# A minibinder against pyridoxamine 5'-phosphate oxidase

A tryptophan flanked by phenylalanines marks this site on pyridoxamine 5'-phosphate oxidase from Burkholderiales. Beside that helical patch lie a sheet rich in small side chains and a loop containing prolines and glycines.

Target sequence: MSRPLHPDLLDYLRIGLSIHLGGRTAQGLPLLNRALAIRVEPDHRLSVLLSSPAADALLDAIREVPQVAVVLCQPTTHRTVQIKGRDAAVSPAQPEDWLHRREHKLRFVTEIRPFGFDEVFASAWLDVDSPDRLHAVTFTPYGAWNQSPGPGAGRPIEVHA

Starting minibinder, 63 residues: MLKNYNYSYAFLIFLRSFLEILEKQLKKNPGNEKARKKYDEDKPYYDDLVAQGVDSKDFWDFD

Computed backbone of the complex, before any changes:
């Protein structure tokens, strides 16, 4: 059973973060896609939403090699965190994932509004044209690192409570 | 302007995505003042990061 996430990480994950998910093919080719939302599952795994067809190569790679890296960045502060995961599984998104996507988009708009941007920018960032194109990648986090610009870059962050 | 020398590949990923959207907006409307201002602020950080040759190996090393 996965352990609860550290409270500081949980608080960070509630922010309207930019989200990128990365993986590698069996041949070692790195693949990276912008993601639509991230949430914490009841079993303390992380779940990241991606859309077809843009993410198809990455989704295929994860099905073969179930190791992932996620990058999270708060637009207003540039606070940046990398999380690495294992046992990643791809599934079709559940109906409630459309709500999670919408909620994340609203939080992201809050983060970009100080720069003078609004829902138009967020729609370009988080573009998806139907629920049938959403996929969830659910994984067990095993490490996290500060990646914010500055002297503390690369320092480990506590994943679990 | 040399604010930080310890840029990370992860931060580069964010900057590149943000700049891509700004570039599309400026291509569609070159008079978009907000996109231009943010582009002018963020592009130098991106260029500095690229010039430093930020190492991506730790990010792609899954074990």
């Amino acid at each position: 059973m996965s352990r609860p996430l550290h409270p500081d990480l949980l608080d960070y994950l509630r922010i309207g973060l930019s989200i990128h998910l990365g993986g590698r093919t069996a041949q070692g080719l790195p693949l990276l896609n912008r993601a639509l939302a991230i949430r914490v599952e009841p079993d303390h795994r992380l779940s990241v939403l991606l859309s077809s067809p843009a993410a198809d190569a990455l989704l295929d790679a994860i099905r073969e090699v179930p190791q992932v890296a996620v990058v999270l960045c708060q637009p207003t502060t540039h606070r940046t965190v990398q999380i690495k995961g294992r046992d990643a599984a791809v599934s079709p998104a559940q109906p409630e994932d459309w709500l999670h996507r919408r909620e994340h988009k609203l939080r992201f708009v809050t983060e970009i509004r100080p720069f003078g941007f609004d829902e138009v920018f967020a729609s370009a960032w988080l573009d998806v044209d139907s629920p049938d194109r959403l996929h969830a990648v659910t994984f067990t986090p095993y490490g996290a690192w500060n990646q914010s610009p500055g002297p503390g870059a690369g320092r480990p962050i506590e994943v679990h409570a | 302007m040399l604010k930080n020398y310890n840029y990370s590949y992860a931060f580069l990923i964010f900057l590149r995505s943000f700049l891509e959207i700004l570039e599309k907006q400026l291509k569609k409307n070159p008079g978009n003042e907000k996109a231009r201002k943010k582009y002018d602020e963020d592009k130098p950080y991106y260029d500095d990061l690229v010039a430093q040759g930020v190492d991506s190996k730790d990010f792609w090393d899954f074990d």

All structures and binding effects were predicted by computer, and none was measured.

The binder's first helix laid A10, F11, I13 and F14 across the sheet, while F18 and I21 met the target's tryptophan, W125. Its C-terminal tail placed F59, W60 and F62 farther along the sheet. Each mutant was built on the best design so far, the incumbent, and compared with it.

## The first helix and the aromatic tail

F18->L/Q25->E/W60->Y/F62->R was evaluated for its effect on binding, and the prediction was strongly unfavorable. L18 kept the target's W125 but lost F117 and F121. In the tail, Y60 lost the backbone hydrogen bond to target R24, and R62 left the patch around target V68 and A69, a surface probably ill suited to a charge.

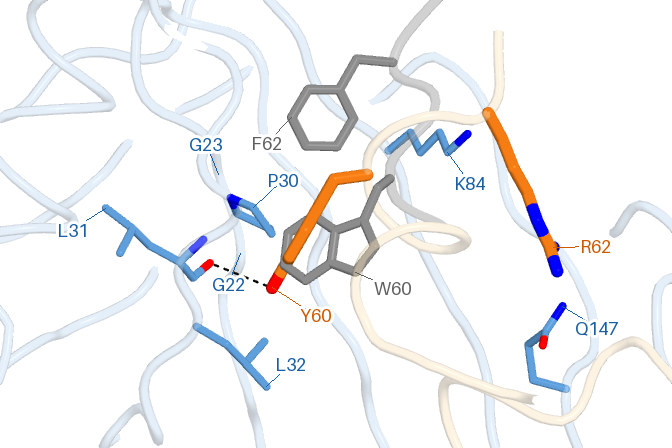
W60->Y and F62->R, with old side chains gray and new ones orange, near target G22, P30, L31 and K84 in blue. Each close-up shows one of several predicted models, with close polar atoms joined by dashes; the text counts only contacts that most of the models share.

The N4->R/F11->R/F18->L/F59->H mutant was predicted to bind much less strongly than the incumbent. R11 only grazed target H78, where phenylalanine had also covered C73 and P149, and H59 came away from the sheet. L18 lost target W125, and the binder shifted. Polar groups apparently made poor substitutes for nonpolar rings.

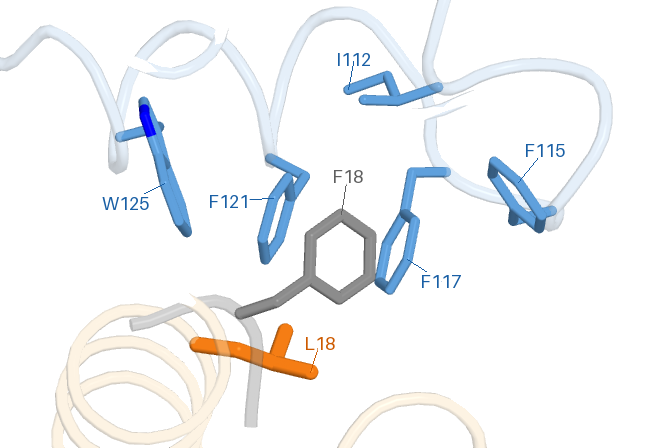
F18->L beside target F117, F121 and W125.

Adding F11->I/I13->V/E20->R/D61->S was expected to make binding far weaker. No reliable model of the complex emerged, so contacts could not explain the result. In the incumbent, F11 had rested on target C73, H78 and P149, and I13 on target H20 and L32.

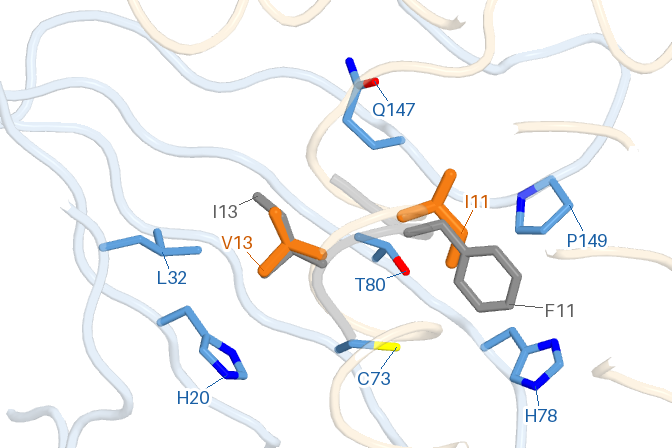
F11->I and I13->V with target H20, L32, C73, H78 and P149.

For N6->S/F11->Y/F14->N/L22->F, the computed verdict was strongly unfavorable. Y11 made a hydrogen bond to target H78, but S6 lost the backbone bond to target G150. F14 had spanned target S18, C73, P75 and W125, whereas the small, polar asparagine reached only C73, plausibly leaving that hollow underfilled.

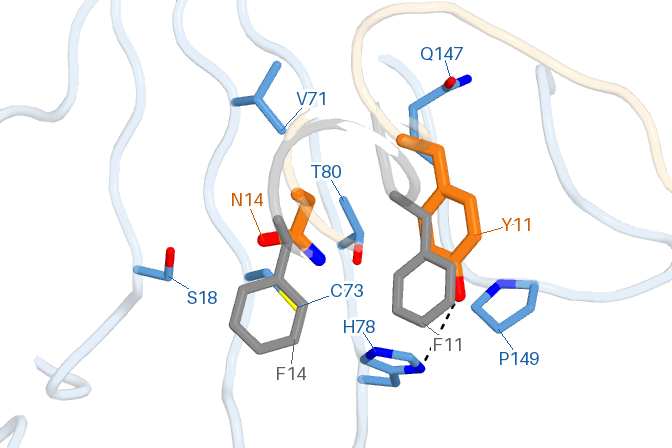
F14->N and F11->Y near target C73, H78, T80 and P149.

Modelled binding of the N4->T/F11->L/F59->Y/F62->L mutant fell far below the incumbent's. L11 lost target C73, Y59 found no lasting contact, and L62 gave up target R24 and Q67. Both leucines preserved hydrophobic character but covered less surface than the rings they replaced.

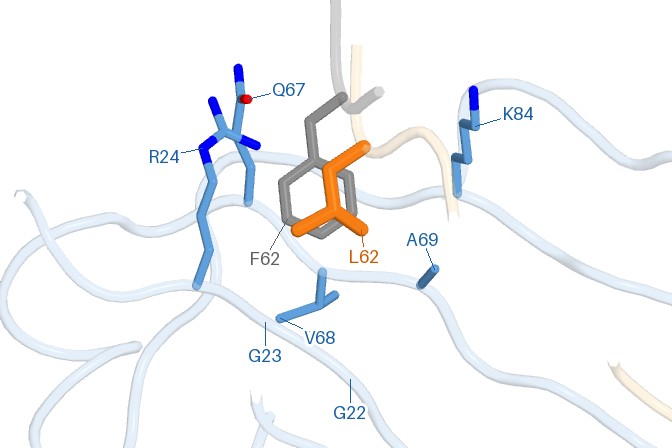
F62->L against target G23, V68 and A69.

Introducing F11->L/D61->A was predicted to weaken binding. L11 again fell short of target C73. A61 retained the hydrogen bond to target K84, which needed only the binder's backbone. The missing ring was therefore the likelier cause, although removing a negative charge near that lysine may also have mattered.

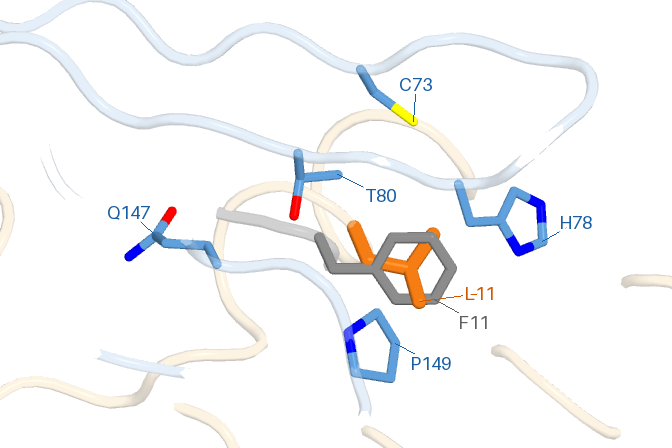
F11->L near target C73, H78 and P149.

The predicted effect of S8->R/F14->L was strongly unfavorable. Serine had hydrogen-bonded to the backbone of target Q147, and the much longer arginine found no partner. L14 held only target W125, losing S18, C73 and P75, which again suggested that this position needed a broad side chain.

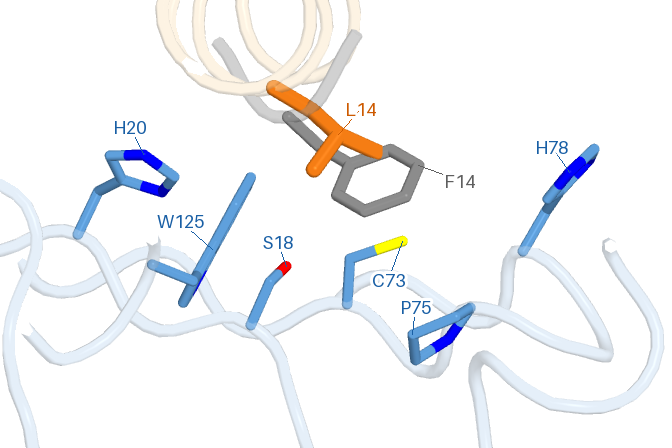
F14->L among target S18, C73, P75 and W125.

## The edges of the site and the target's sheet

The N4->V/Q25->V/D58->W/F62->M mutant was expected to bind less strongly than the incumbent. W58 gained packing against target W145 and Q147, but M62 lay against only Q67 of the target patch that phenylalanine had covered. A flexible chain seemed a poor match for that surface.

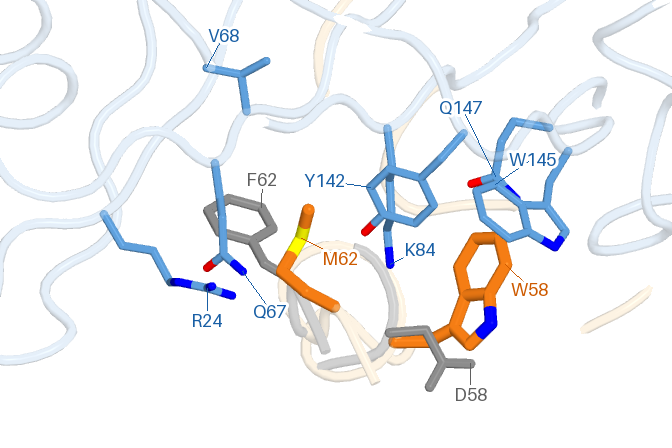
F62->M and D58->W with target Q67, Y142, W145 and Q147.

Adding E20->D/K34->R left predicted binding about the same, and the incumbent stayed. The binder's new arginine hydrogen-bonded to the backbone of target G116 and reached F117, while D20 gave up only a glancing contact. A bond at the rim may earn little because water competes for both partners.

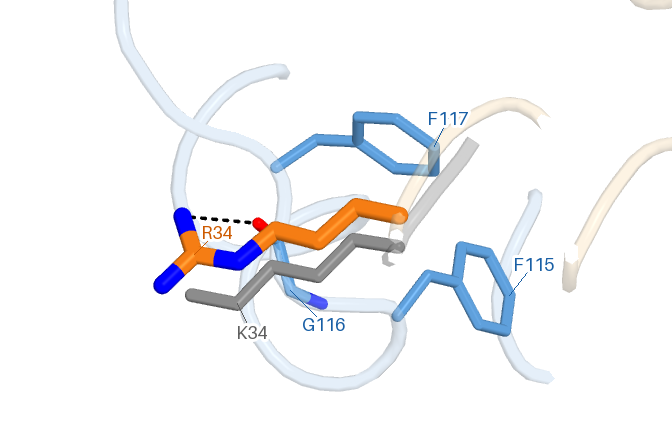
K34->R beside target F115, G116 and F117.

When F14->I/F62->T was evaluated, the prediction was strongly unfavorable. I14 touched only target C73, and T62 moved from its patch to target K84 and W145. These short, branched side chains apparently could not reproduce the reach of a flat ring.

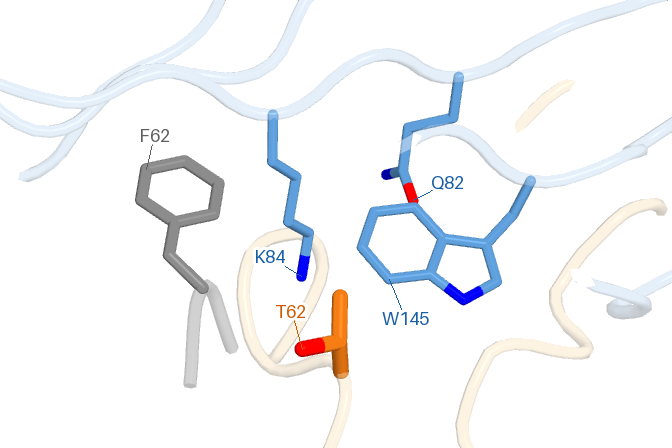
F62->T near target Q82, K84 and W145, with the old binder superimposed on the new pose.

The F14->M/F59->Y mutant was computed to bind much less strongly than the incumbent. M14 kept target S18 and C73 but lost P75 and W125. Y59 stayed on target A69 and V71 while exchanging Q82 for L32. Either the lost ring or the added hydroxyl could have been responsible.

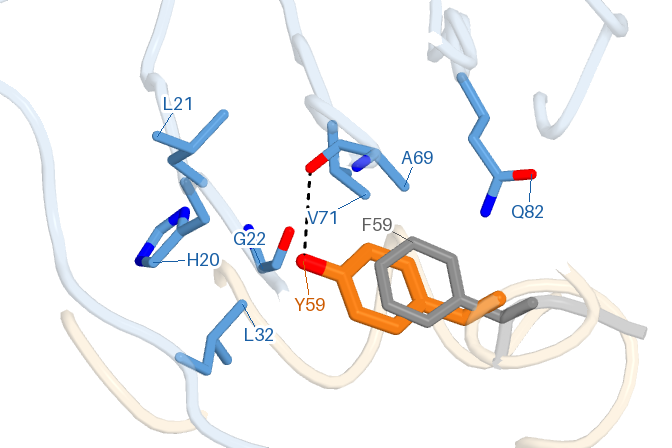
F59->Y near target L32, A69, V71 and Q82.

With A10->Q/F62->Y, binding was expected to be weaker. Q10 kept alanine's target partners, V71 and Q147, but Y62 merely brushed the sheet, and backbone bonds from binder D58 and D61 to target K84 disappeared. The hydroxyl may have unseated the tail, though crowding by glutamine could not be excluded.

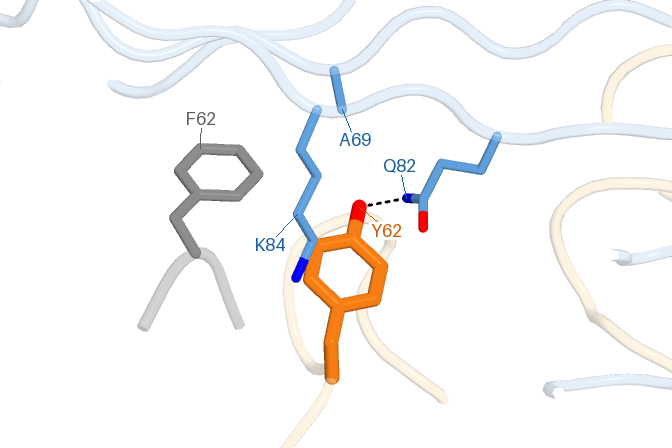
F62->Y near target A69, Q82 and K84, with the old binder superimposed on the new pose.

The computed call on S8->I/K34->R/F59->L/F62->H was unfavorable. I8 lacked the hydroxyl that had bonded to target Q147, L59 lost target A69, and H62 disengaged. The binder's R34 again bonded to target G116, evidently without offsetting these losses.

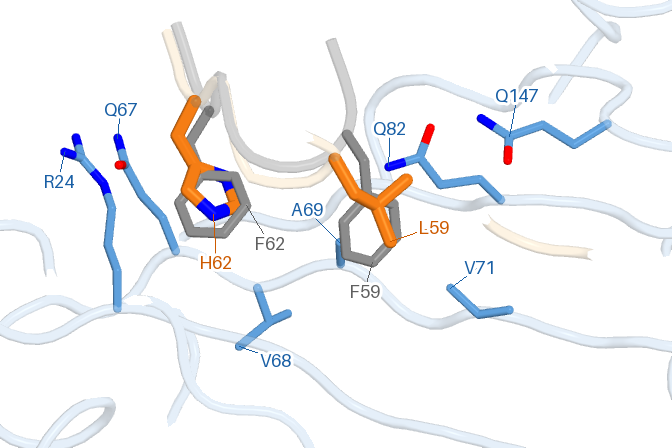
F62->H and F59->L with target V68, A69, V71 and Q82.

## The hollow by the target's P75 and the shelf by its P30

The F14->Y/W60->F mutant was predicted to bind more strongly than the incumbent and replaced it, carrying both edits forward. Y14 kept target S18, C73 and P75 and traded W125 for H78, a polar neighbor that may suit a hydroxyl. The smaller F60 touched less of the target but retained G22, P30 and the backbone bond to R24. Both positions remained aromatic, and neither edit could be credited alone.

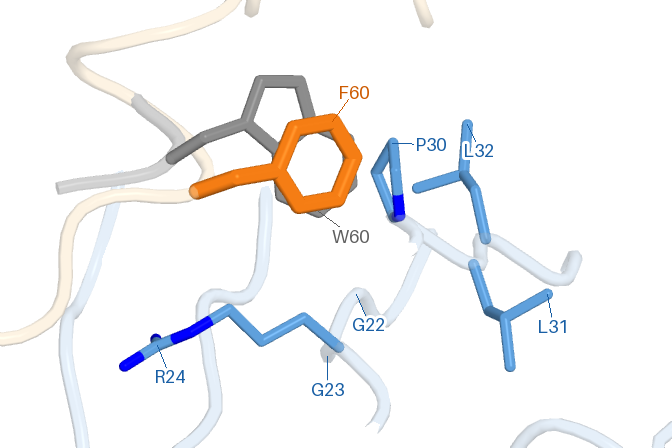
W60->F against target G22, R24 and P30.

Adding I21->L/L22->M/K38->N/F60->M to this incumbent was expected to make binding far weaker. K38, on the binder's second helix, had hydrogen-bonded to target H78 and the backbone of P75, and the shorter asparagine did neither. M60 left target G22 and P30, L21 lost target F117, and the binder shifted.

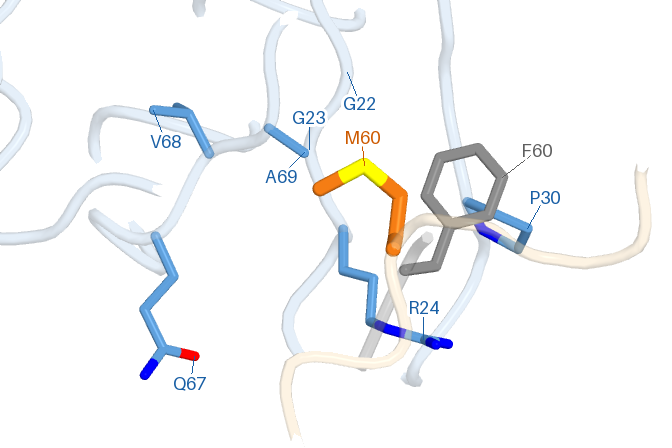
F60->M near target G22, R24 and P30.

The prediction for Y14->W/K38->D was strongly unfavorable. W14 abandoned the hollow for target W125, D38 lost lysine's hydrogen bonds, and the binder moved. The indole was perhaps too large, while aspartate could not donate a hydrogen bond to a backbone carbonyl.

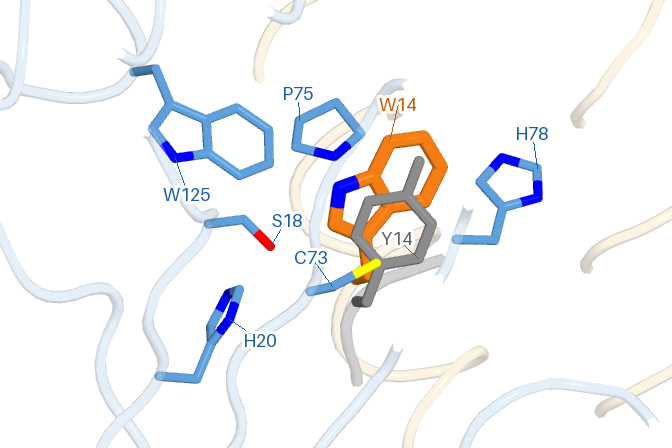
Y14->W among target C73, P75, H78 and W125.

## The aromatic patch on the target's helices

The I21->M/Q25->F/P44->A/D58->E mutant bound more strongly in the prediction and became the incumbent, with all four edits retained. M21 kept isoleucine's partners and extended to target F108 and I112. F25 gave up a hydrogen bond to the backbone of target D118 but lay against G116, F117 and F121. Fuller hydrophobic packing was a plausible cause. A44 made no lasting contact, though removing proline may have steadied the second helix, and E58 only skimmed target K84.

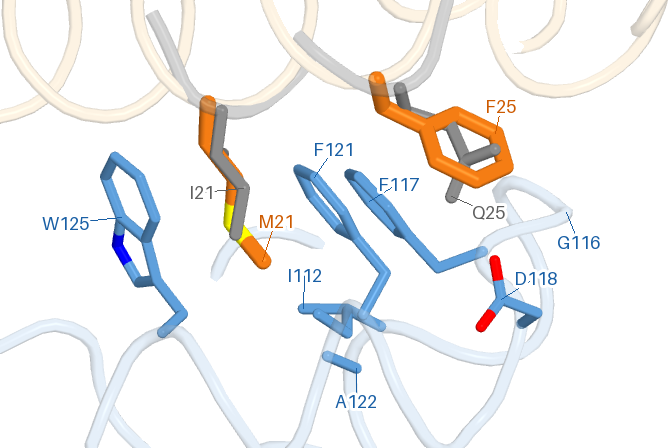
I21->M and Q25->F against target I112, F117, F121 and W125.

Introducing Y5->K/M21->L/K24->A/F60->Y made little difference to expected binding, and the edits were not kept. K5 lost target P151, L21 lost target F108 and I112, and A24 drew back from target F121. Y60 preserved contact with target P30 and the backbone bond to R24, and binder E58 gained a backbone bond to target K84. The contacts did not readily explain this tolerance, which suggested that methionine's extra reach was dispensable.

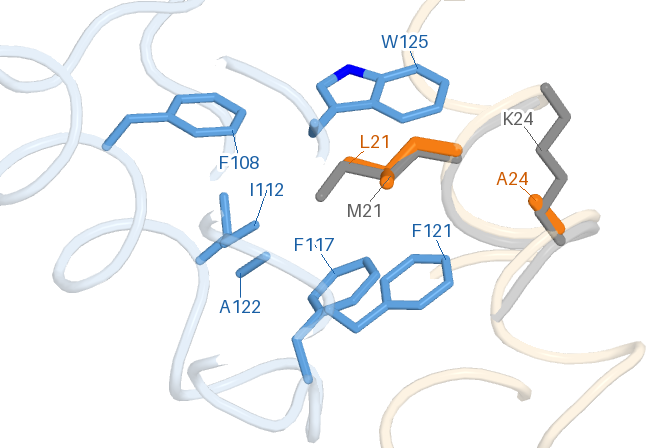
M21->L and K24->A near target F108, I112, F121 and W125.

## The interface as a whole

The best design carried F14->Y/I21->M/Q25->F/P44->A/D58->E/W60->F and was predicted to bind far better than the starting minibinder.

Final sequence: MLKNYNYSYAFLIYLRSFLEMLEKFLKKNPGNEKARKKYDEDKAYYDDLVAQGVDSKEFFDFD

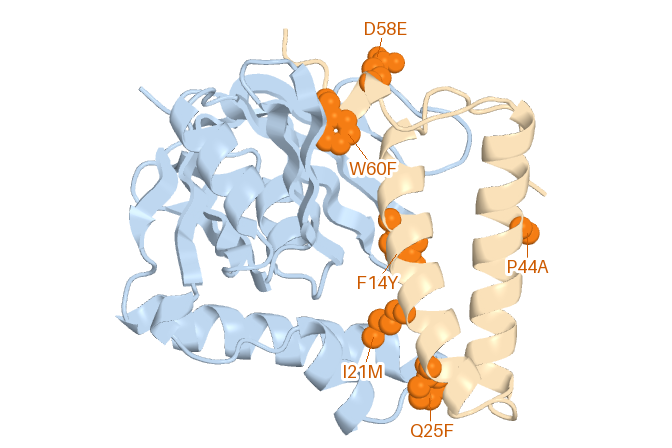
The final complex, with the target pale blue, the binder pale orange and side chains that differ from the start as orange spheres.

Because edits always came in groups, preferences at single positions remained inferences. On the binder's first helix, the predictions favored phenylalanine at 11 against target C73, H78 and P149, tyrosine or phenylalanine at 14 beside target P75, and phenylalanine at 18. The target's aromatic patch was best served by a hydrophobic chain at binder position 21 together with phenylalanine at 25. In the tail, they favored phenylalanine at 59 and 62 and a ring at 60, where phenylalanine was retained and tyrosine was tolerated in one background. Binder S8 and K38 supplied hydrogen bonds to the target's backbone.

The predictions disfavored mutants that replaced those two polar residues, put a nonaromatic side chain or tryptophan at 14, or exchanged the phenylalanines at 11, 18, 59 or 62. New contacts at the rim did not appear to compensate for a ring displaced from the center of the interface.